The target is a DUF2141 domain-containing protein from Carboxylicivirga.

Target sequence: METVILSAKNRNEYVELTTGVKLVTIEVSRQNCKDVLLEVVDEQGQSKGKPLEKWLPQIKAKNIAGLRFMMNDFSTKPIEIKLTWK

Starting minibinder sequence: ERERRRREEEAIRSLLREKLRPLIAKIRRYKRRGVGPDEEELEFDIAWELFNVFEAVLNRVRRRFGVDDEKEVERLLALMRRVFEEILREASQ

Backbone model:
């Protein structure tokens, strides 16, 4: 399990996925999911971004190198996102 | 302190105007098309591009002026929001 904390000073976090991870479960409050964009980066370096709520509750991680979480707009309230992977 | 704040605002305004220029055309096209069920896809593209612009501007201003305190970063974000809204208002004229 890993916890991502976004805040006014830390608006962007990148989480590298270890080899062999097949599924990432994302836990975030319903209110906070609208304040986060998620970019999925594949193993070739290509990426695709959408609002976090469109990815919930799980991401198939096959061929995924990492996840980049970005705070939306001008939000300053700390946001906690919990990741569990299998 | 007042002079620093003035220079911060000038930097934010100049950077936002430049980086938002190509995006404003997309925003104006979106507003002209009106409301419809397919607006979500356009809104996602715009939100993504706006995130990248705001992060680039914030980081550049933070580095230039040495802003590392969380309350000061919150002040810069509020200032960026105000300048962004002004730029959008100007673009609507």

All structures and changes in binding described here are computed predictions, not measurements.

Arg81, on the binder's third helix, rests against the target's Phe74. What happens if we change arginine 81 to tyrosine?

Result: The design ranks worse, and the starting sequence remains the reference, the best so far and the basis for the next edit. No reliable bound arrangement emerges, so contacts cannot tell us why.

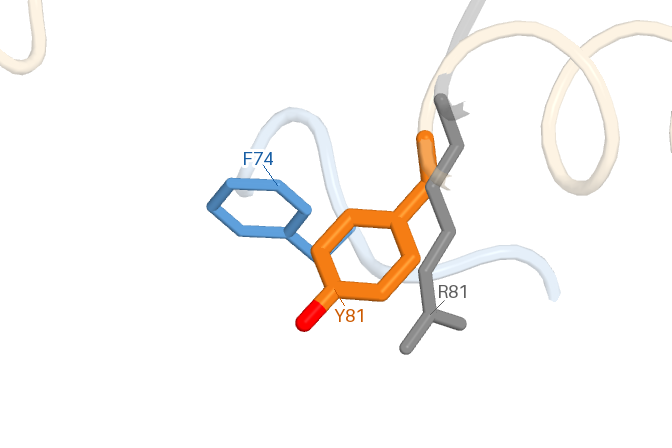
Arginine 81 to tyrosine beside target Phe74, with the old side chain gray, the new one orange and the target blue. Throughout, dashed lines are the polar contacts of just the one model drawn; the text goes by what most predictions agree on, which may be fewer bonds.

On the binder's second helix, Phe54 lies against the target's Asp73 and Phe74. How does the edit phenylalanine 54 to serine fare?

Result: Predicted affinity rises, and this design becomes the reference. Ser54 keeps the contact with Phe74 but leaves Asp73, while binder Glu55 trades its hydrogen bond to target Asn12 for a salt bridge with target Arg11. A small polar residue may suit these charged surroundings better than a bulky ring.

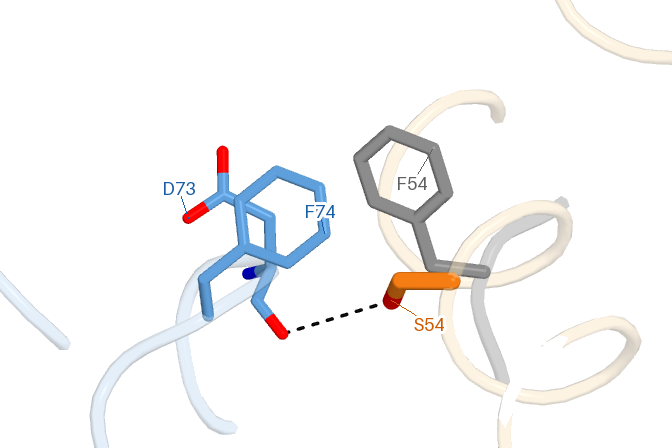
Phenylalanine 54 to serine, with target Asp73 and Phe74.

One helical turn away, binder Leu50 touches the target's Asp73. What follows from changing leucine 50 to asparagine?

Result: This design ranks far worse and is set aside. It cannot be placed on the target with confidence. Asparagine is more polar than leucine and less favorable in a helix, so it may undermine local packing.

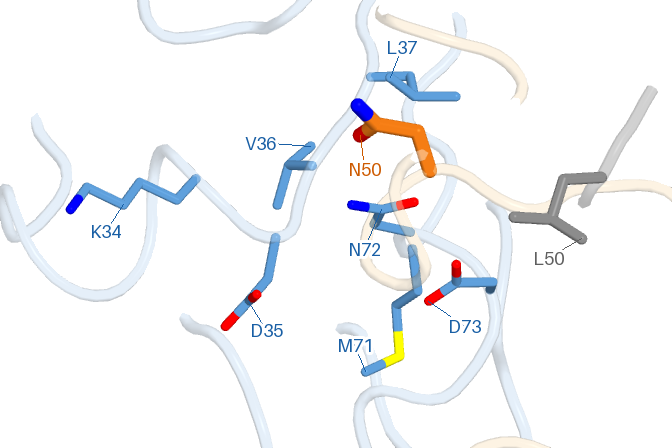
Leucine 50 to asparagine, overlaid on the reference pose near target Leu37, Asn72 and Asp73.

Glu70, on the binder's third helix, lies alongside the target's Lys9. What does the edit glutamate 70 to tyrosine do?

Result: Predicted affinity falls sharply, so Glu70 stays. There is no dependable complex to inspect, but replacing a negative charge beside a lysine with a bulky neutral ring is a plausible cost.

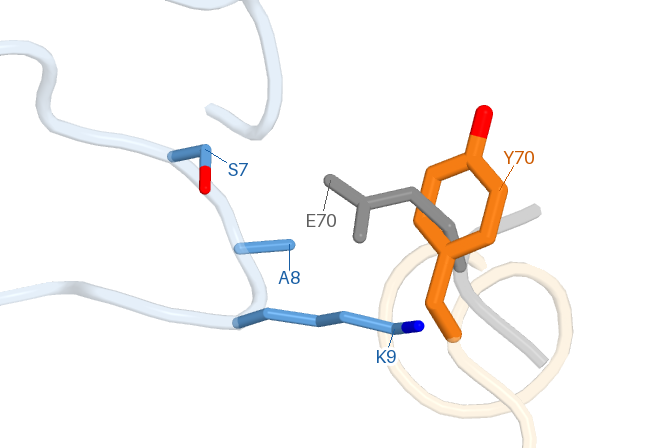
Glutamate 70 to tyrosine, with target Ser7, Ala8 and Lys9.

Nearby, binder Val73 meets Ala8 and Lys9 in the same target loop. Does changing valine 73 to isoleucine make a difference?

Result: The ranking is about the same, and the reference keeps valine. Isoleucine touches the same partners, which suggests that its extra carbon is tolerated but finds little to add.

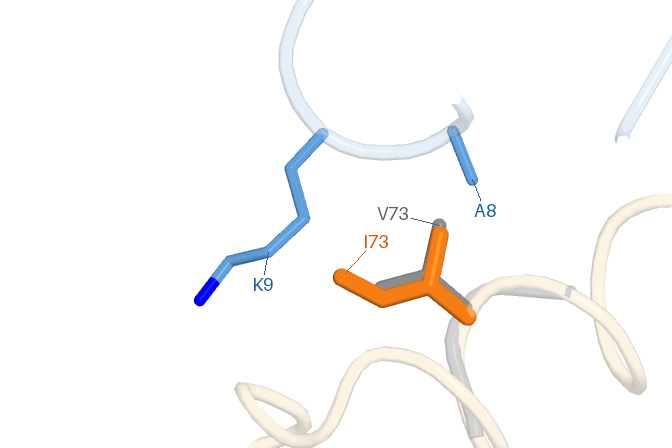
Valine 73 to isoleucine, with target Ala8 and Lys9.

Ala47, on the binder's second helix, touches Leu37 on a target strand. What should we expect from alanine 47 to tryptophan?

Result: Predicted affinity holds roughly steady, and the edit is not kept. The ring reaches target Asp35, Val36 and Asn72 as well as Leu37. There appears to be room here, but the wider contact brings no clear benefit.

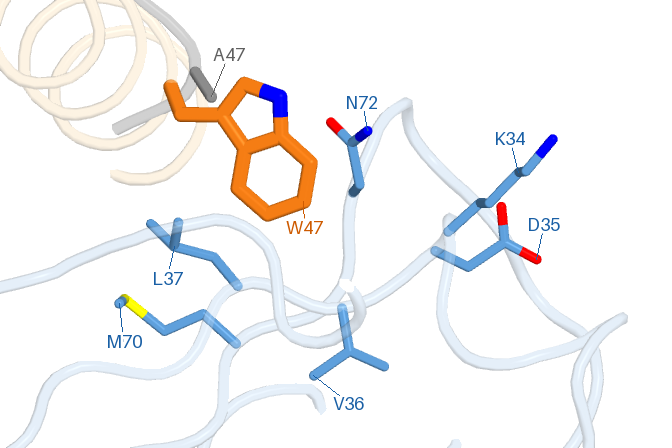
Alanine 47 to tryptophan, with target Asp35, Val36, Leu37 and Asn72.

Next door, binder Trp48 leans on Met70, another target strand residue. How does the design respond to changing tryptophan 48 to methionine?

Result: It ranks better, and Met48 joins Ser54 in the reference. The contact with Met70 persists, and binder Glu70 gains a hydrogen bond to the backbone of target Ala8. A slimmer, flexible hydrophobic side chain may let the binder settle more comfortably.

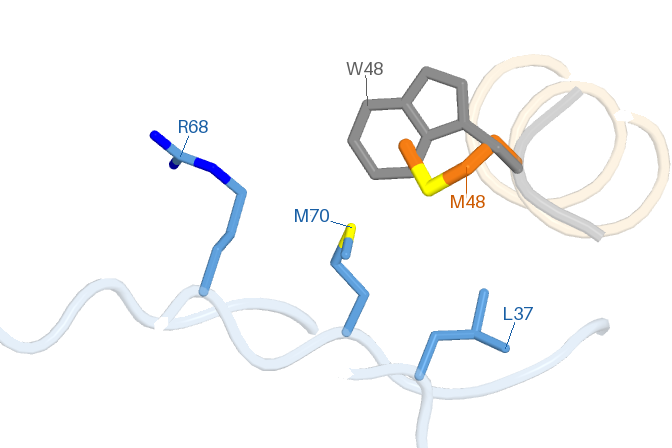
Tryptophan 48 to methionine, with target Leu37, Arg68 and Met70.

In this reference, binder Leu50 touches both Asp73 and Phe74 of the target. What if we change leucine 50 to tyrosine?

Result: There is a large fall in predicted affinity, and leucine is retained. No trustworthy placement is found. Since both asparagine and tyrosine fare badly, the position probably depends on leucine's shape as well as its nonpolar character.

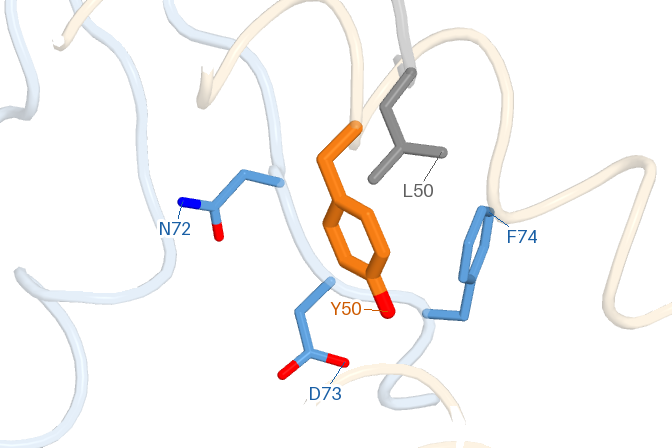
Leucine 50 to tyrosine, with target Asn72, Asp73 and Phe74.

Arg62, on the binder's second helix, sits close to the target's Lys9, and both are positively charged. What comes of changing arginine 62 to isoleucine?

Result: The design ranks worse and is dropped. Ile62 has no consistent partner on the target, and binder Glu70 loses its hydrogen bond to target Ala8. Arginine may help organize this region in a way that outweighs any repulsion.

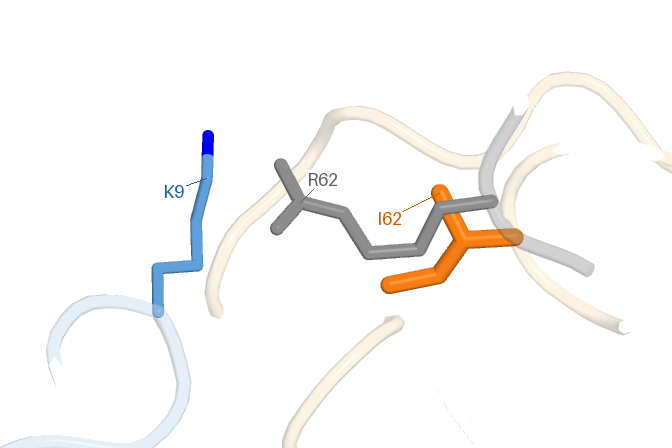
Arginine 62 to isoleucine, with target Lys9.

Binder Glu70 touches target Lys9 and hydrogen bonds to the backbone of target Ala8. What happens when we shorten it, changing glutamate 70 to aspartate?

Result: Predicted affinity falls, leaving the reference as it is. Asp70 forms a salt bridge with Lys9 but lacks the backbone bond. Charge alone seems insufficient, and glutamate's longer reach probably matters.

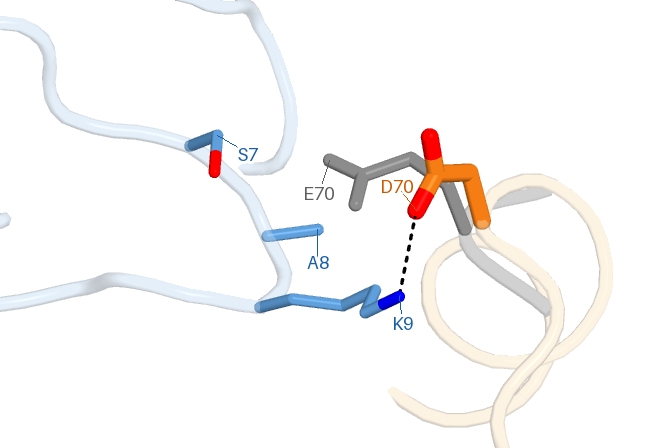
Glutamate 70 to aspartate, with target Ser7, Ala8 and Lys9.

A turn along the third helix, binder Glu74 contacts Thr76 in a target loop. How does glutamate 74 to tyrosine compare?

Result: It ranks far worse and is discarded. Tyr74 hydrogen bonds to the backbone of target Ala8 and spreads over target Thr76, Lys77 and Pro78. Meanwhile, binder Glu70 loses its own bond to Ala8, and binder Val73 and Leu77 lose touch with target Lys9 and Arg11, respectively. The ring seems to gain contacts at its neighbors' expense.

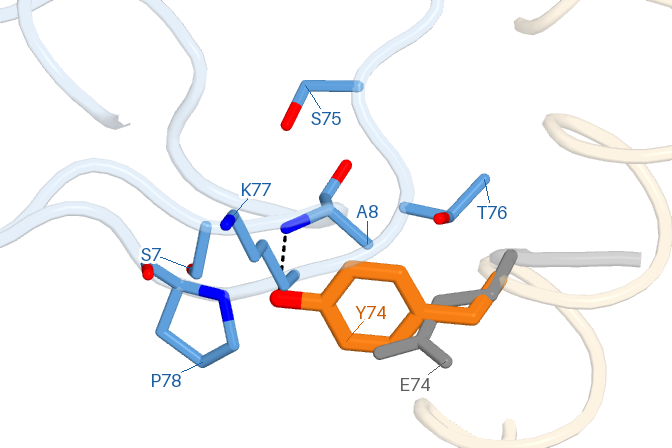
Glutamate 74 to tyrosine, with target Ala8, Thr76, Lys77 and Pro78.

Back on the second helix, binder Phe44 covers the target's Leu37, Gly49 and Lys50. What is the effect of phenylalanine 44 to isoleucine?

Result: Predicted affinity is essentially unchanged, and the reference stands. Ile44 touches target Lys50 and Pro51, while binder Met48 picks up the contact with Leu37. The aromatic ring therefore looks dispensable.

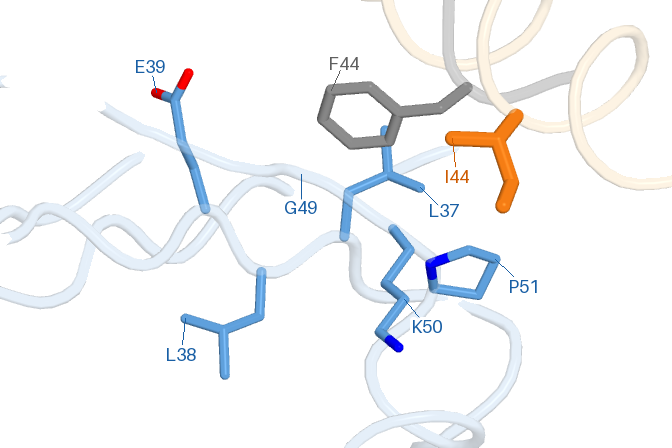
Phenylalanine 44 to isoleucine, with target Leu37, Gly49, Lys50 and Pro51.

With Met48 in the binder, Glu70 has a bond to target Ala8 in addition to its contact with target Lys9. How does glutamate 70 to tyrosine fare in this setting?

Result: Again the design ranks far worse and is not adopted. Tyr70 lies against Ala8 and Lys9 without the hydrogen bond, and binder Asp68 loses its salt bridge to Lys9. Simple packing apparently cannot replace these polar interactions.

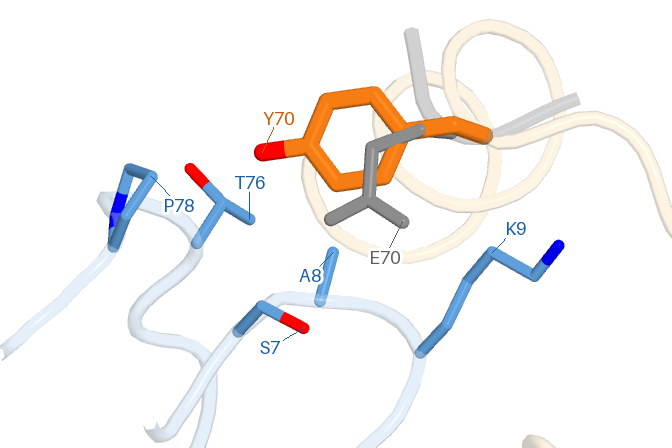
Glutamate 70 to tyrosine, with target Ala8, Lys9, Thr76 and Pro78.

Leu77, on the binder's third helix, sits among the target's Ala8, Arg11, Phe74 and Thr76. What do we get from leucine 77 to glutamate?

Result: Predicted affinity falls steeply, and Leu77 remains. The way this design would sit on the target is uncertain. Even with Arg11 nearby, putting a charge where leucine packs between target loops is probably costly.

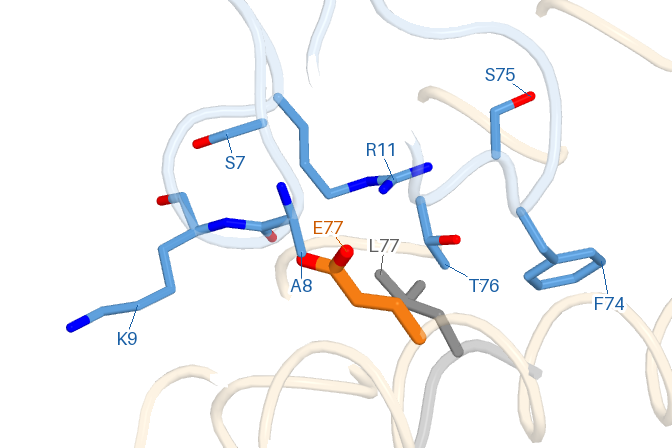
Leucine 77 to glutamate, overlaid on the reference pose among target Ala8, Arg11, Phe74 and Thr76.

Binder Phe44 still lies over target Leu37, Gly49 and Lys50. What if the edit is phenylalanine 44 to asparagine?

Result: The design ranks better and takes over as the reference. Asn44 touches Lys50, and binder Met48 reaches Leu37. Isoleucine allows that same Met48 contact without a gain, so the benefit may come from having a small polar side chain beside the lysine.

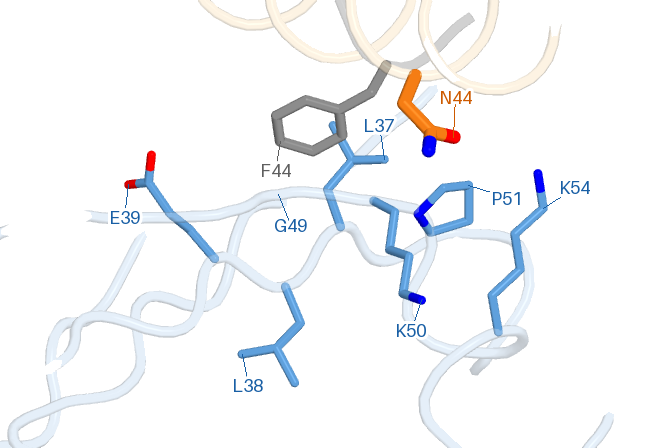
Phenylalanine 44 to asparagine, with target Leu37, Gly49, Lys50 and Lys54.

Phe51, on the binder's second helix, presses against the target's Asn12, Met70 and Met71. Where does phenylalanine 51 to asparagine leave the design?

Result: It ranks about level with the reference, which keeps Phe51. Asn51 touches target Leu37 instead, and binder Glu70 loses its bond to target Ala8. The contacts do not explain why these losses cost so little.

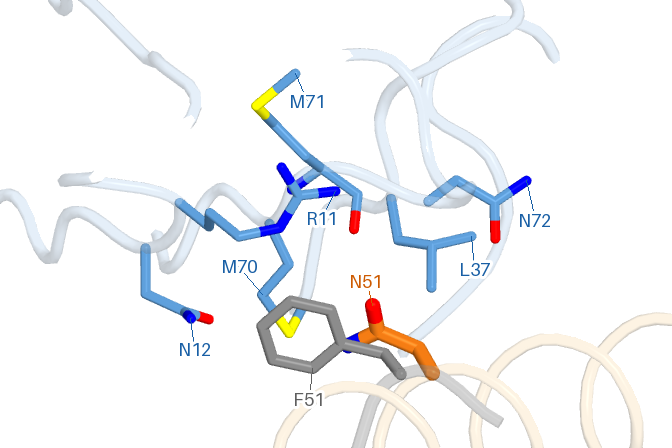
Phenylalanine 51 to asparagine, with target Asn12, Leu37, Met70 and Met71.

The adjacent binder residue, Asn52, makes no lasting contact with the target. What happens on changing asparagine 52 to tyrosine?

Result: Predicted affinity rises, and Tyr52 enters the reference. It hydrogen bonds to Glu39 on a target strand, probably because tyrosine spans a gap that asparagine cannot. Binder Leu50 and Phe51 also gain contacts with target Phe74 and Leu37, respectively.

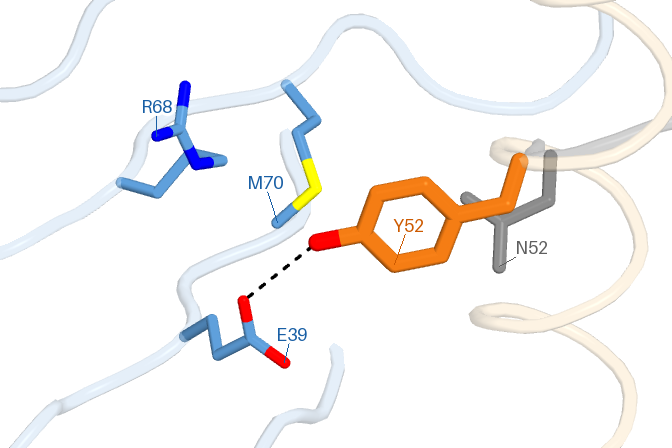
Asparagine 52 to tyrosine, with target Glu39, Arg68 and Met70.

Beside Tyr52, binder Phe51 now touches the target's Arg11, Asn12, Leu37, Met70 and Met71. What does phenylalanine 51 to asparagine do here?

Result: This time the design ranks worse, so the ring stays. Asn51 keeps Leu37 and hydrogen bonds to the backbone of Met71, but gives up the remaining packing. Phenylalanine seems to contribute more once Tyr52 is present, a reminder that an edit's effect depends on its neighbors.

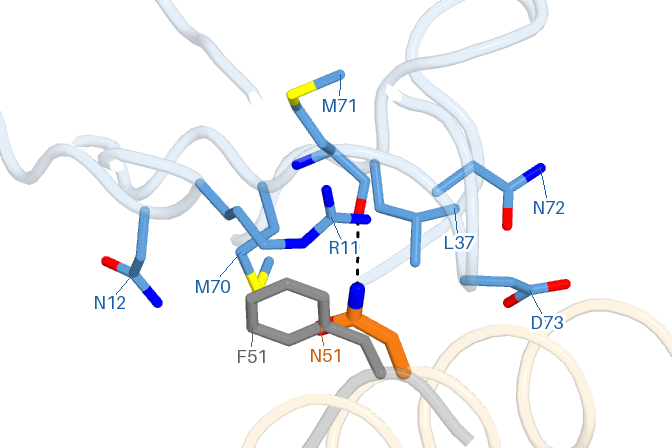
Phenylalanine 51 to asparagine, with target Arg11, Asn12, Leu37, Met70 and Met71.

On the third helix, binder Glu74 still rests on target Thr76. How does glutamate 74 to isoleucine turn out?

Result: Predicted affinity hardly moves, and the edit is left out. Ile74 touches target Ala8 as well as Thr76, while binder Glu70 loses its bond to Ala8, so gains and losses may cancel. The contrast with tyrosine suggests that bulk matters more than charge here.

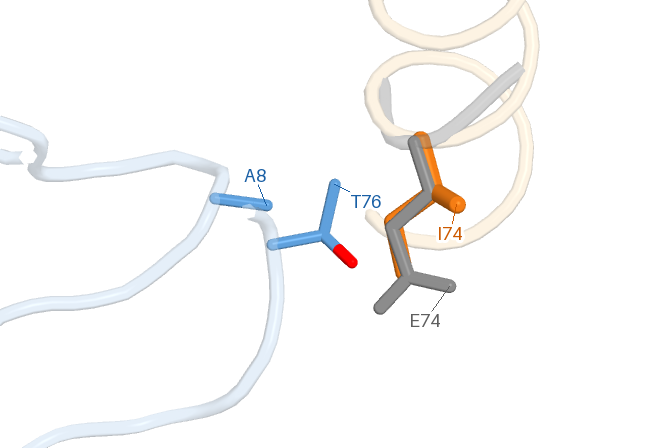
Glutamate 74 to isoleucine, with target Ala8 and Thr76.

The best design overall carries four edits: phenylalanine 54 to serine, tryptophan 48 to methionine, phenylalanine 44 to asparagine and asparagine 52 to tyrosine. It ranks far better than the start, and its interface is predicted with confidence.

Final sequence: ERERRRREEEAIRSLLREKLRPLIAKIRRYKRRGVGPDEEELENDIAMELFYVSEAVLNRVRRRFGVDDEKEVERLLALMRRVFEEILREASQ

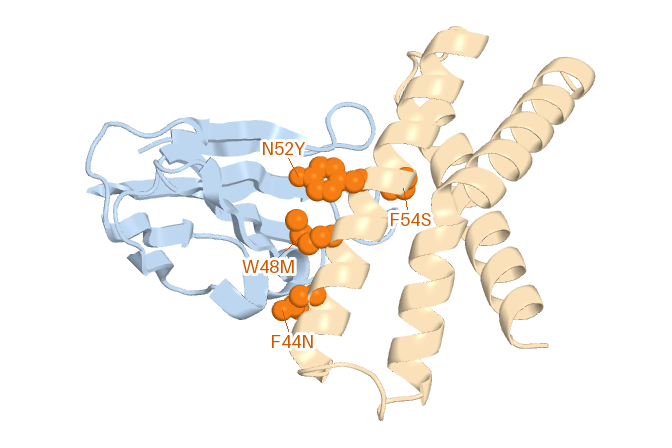
The final complex, with the target pale blue, the binder pale orange and the side chains that differ from the start as orange spheres.

What, then, does this target want from a binder? Along the binder's second helix, the predictions favor smaller side chains in place of several large rings: a polar asparagine at 44 near target Lys50 and Lys54, a flexible methionine at 48 over target Leu37 and Met70, and serine at 54 beside target Phe74. They favor aromatic residues where reach and coverage seem useful, with Tyr52 bonding to target Glu39 and, alongside it, Phe51 lying across the target's strands. Binder Glu40 and Glu43 add salt bridges to target Lys54, though no edit tests them.

Facing the target's loops, the predictions favor keeping what is there. Binder Leu50, Leu77 and Arg81 gather around target Phe74, together with the untested Met80 and Phe84. Target Ala8 and Lys9 are met by binder Arg62, Asp68, a full-length glutamate at 70 and valine or isoleucine at 73.

The binder edits most worth avoiding, by these predictions, are tyrosine at 50, 70 or 74, asparagine at 50 and glutamate at 77. Tyrosine at 81, isoleucine at 62 and aspartate at 70 carry smaller but clear costs. Touching more of the target does not by itself raise predicted affinity, so judge each new contact together with what its neighbors lose.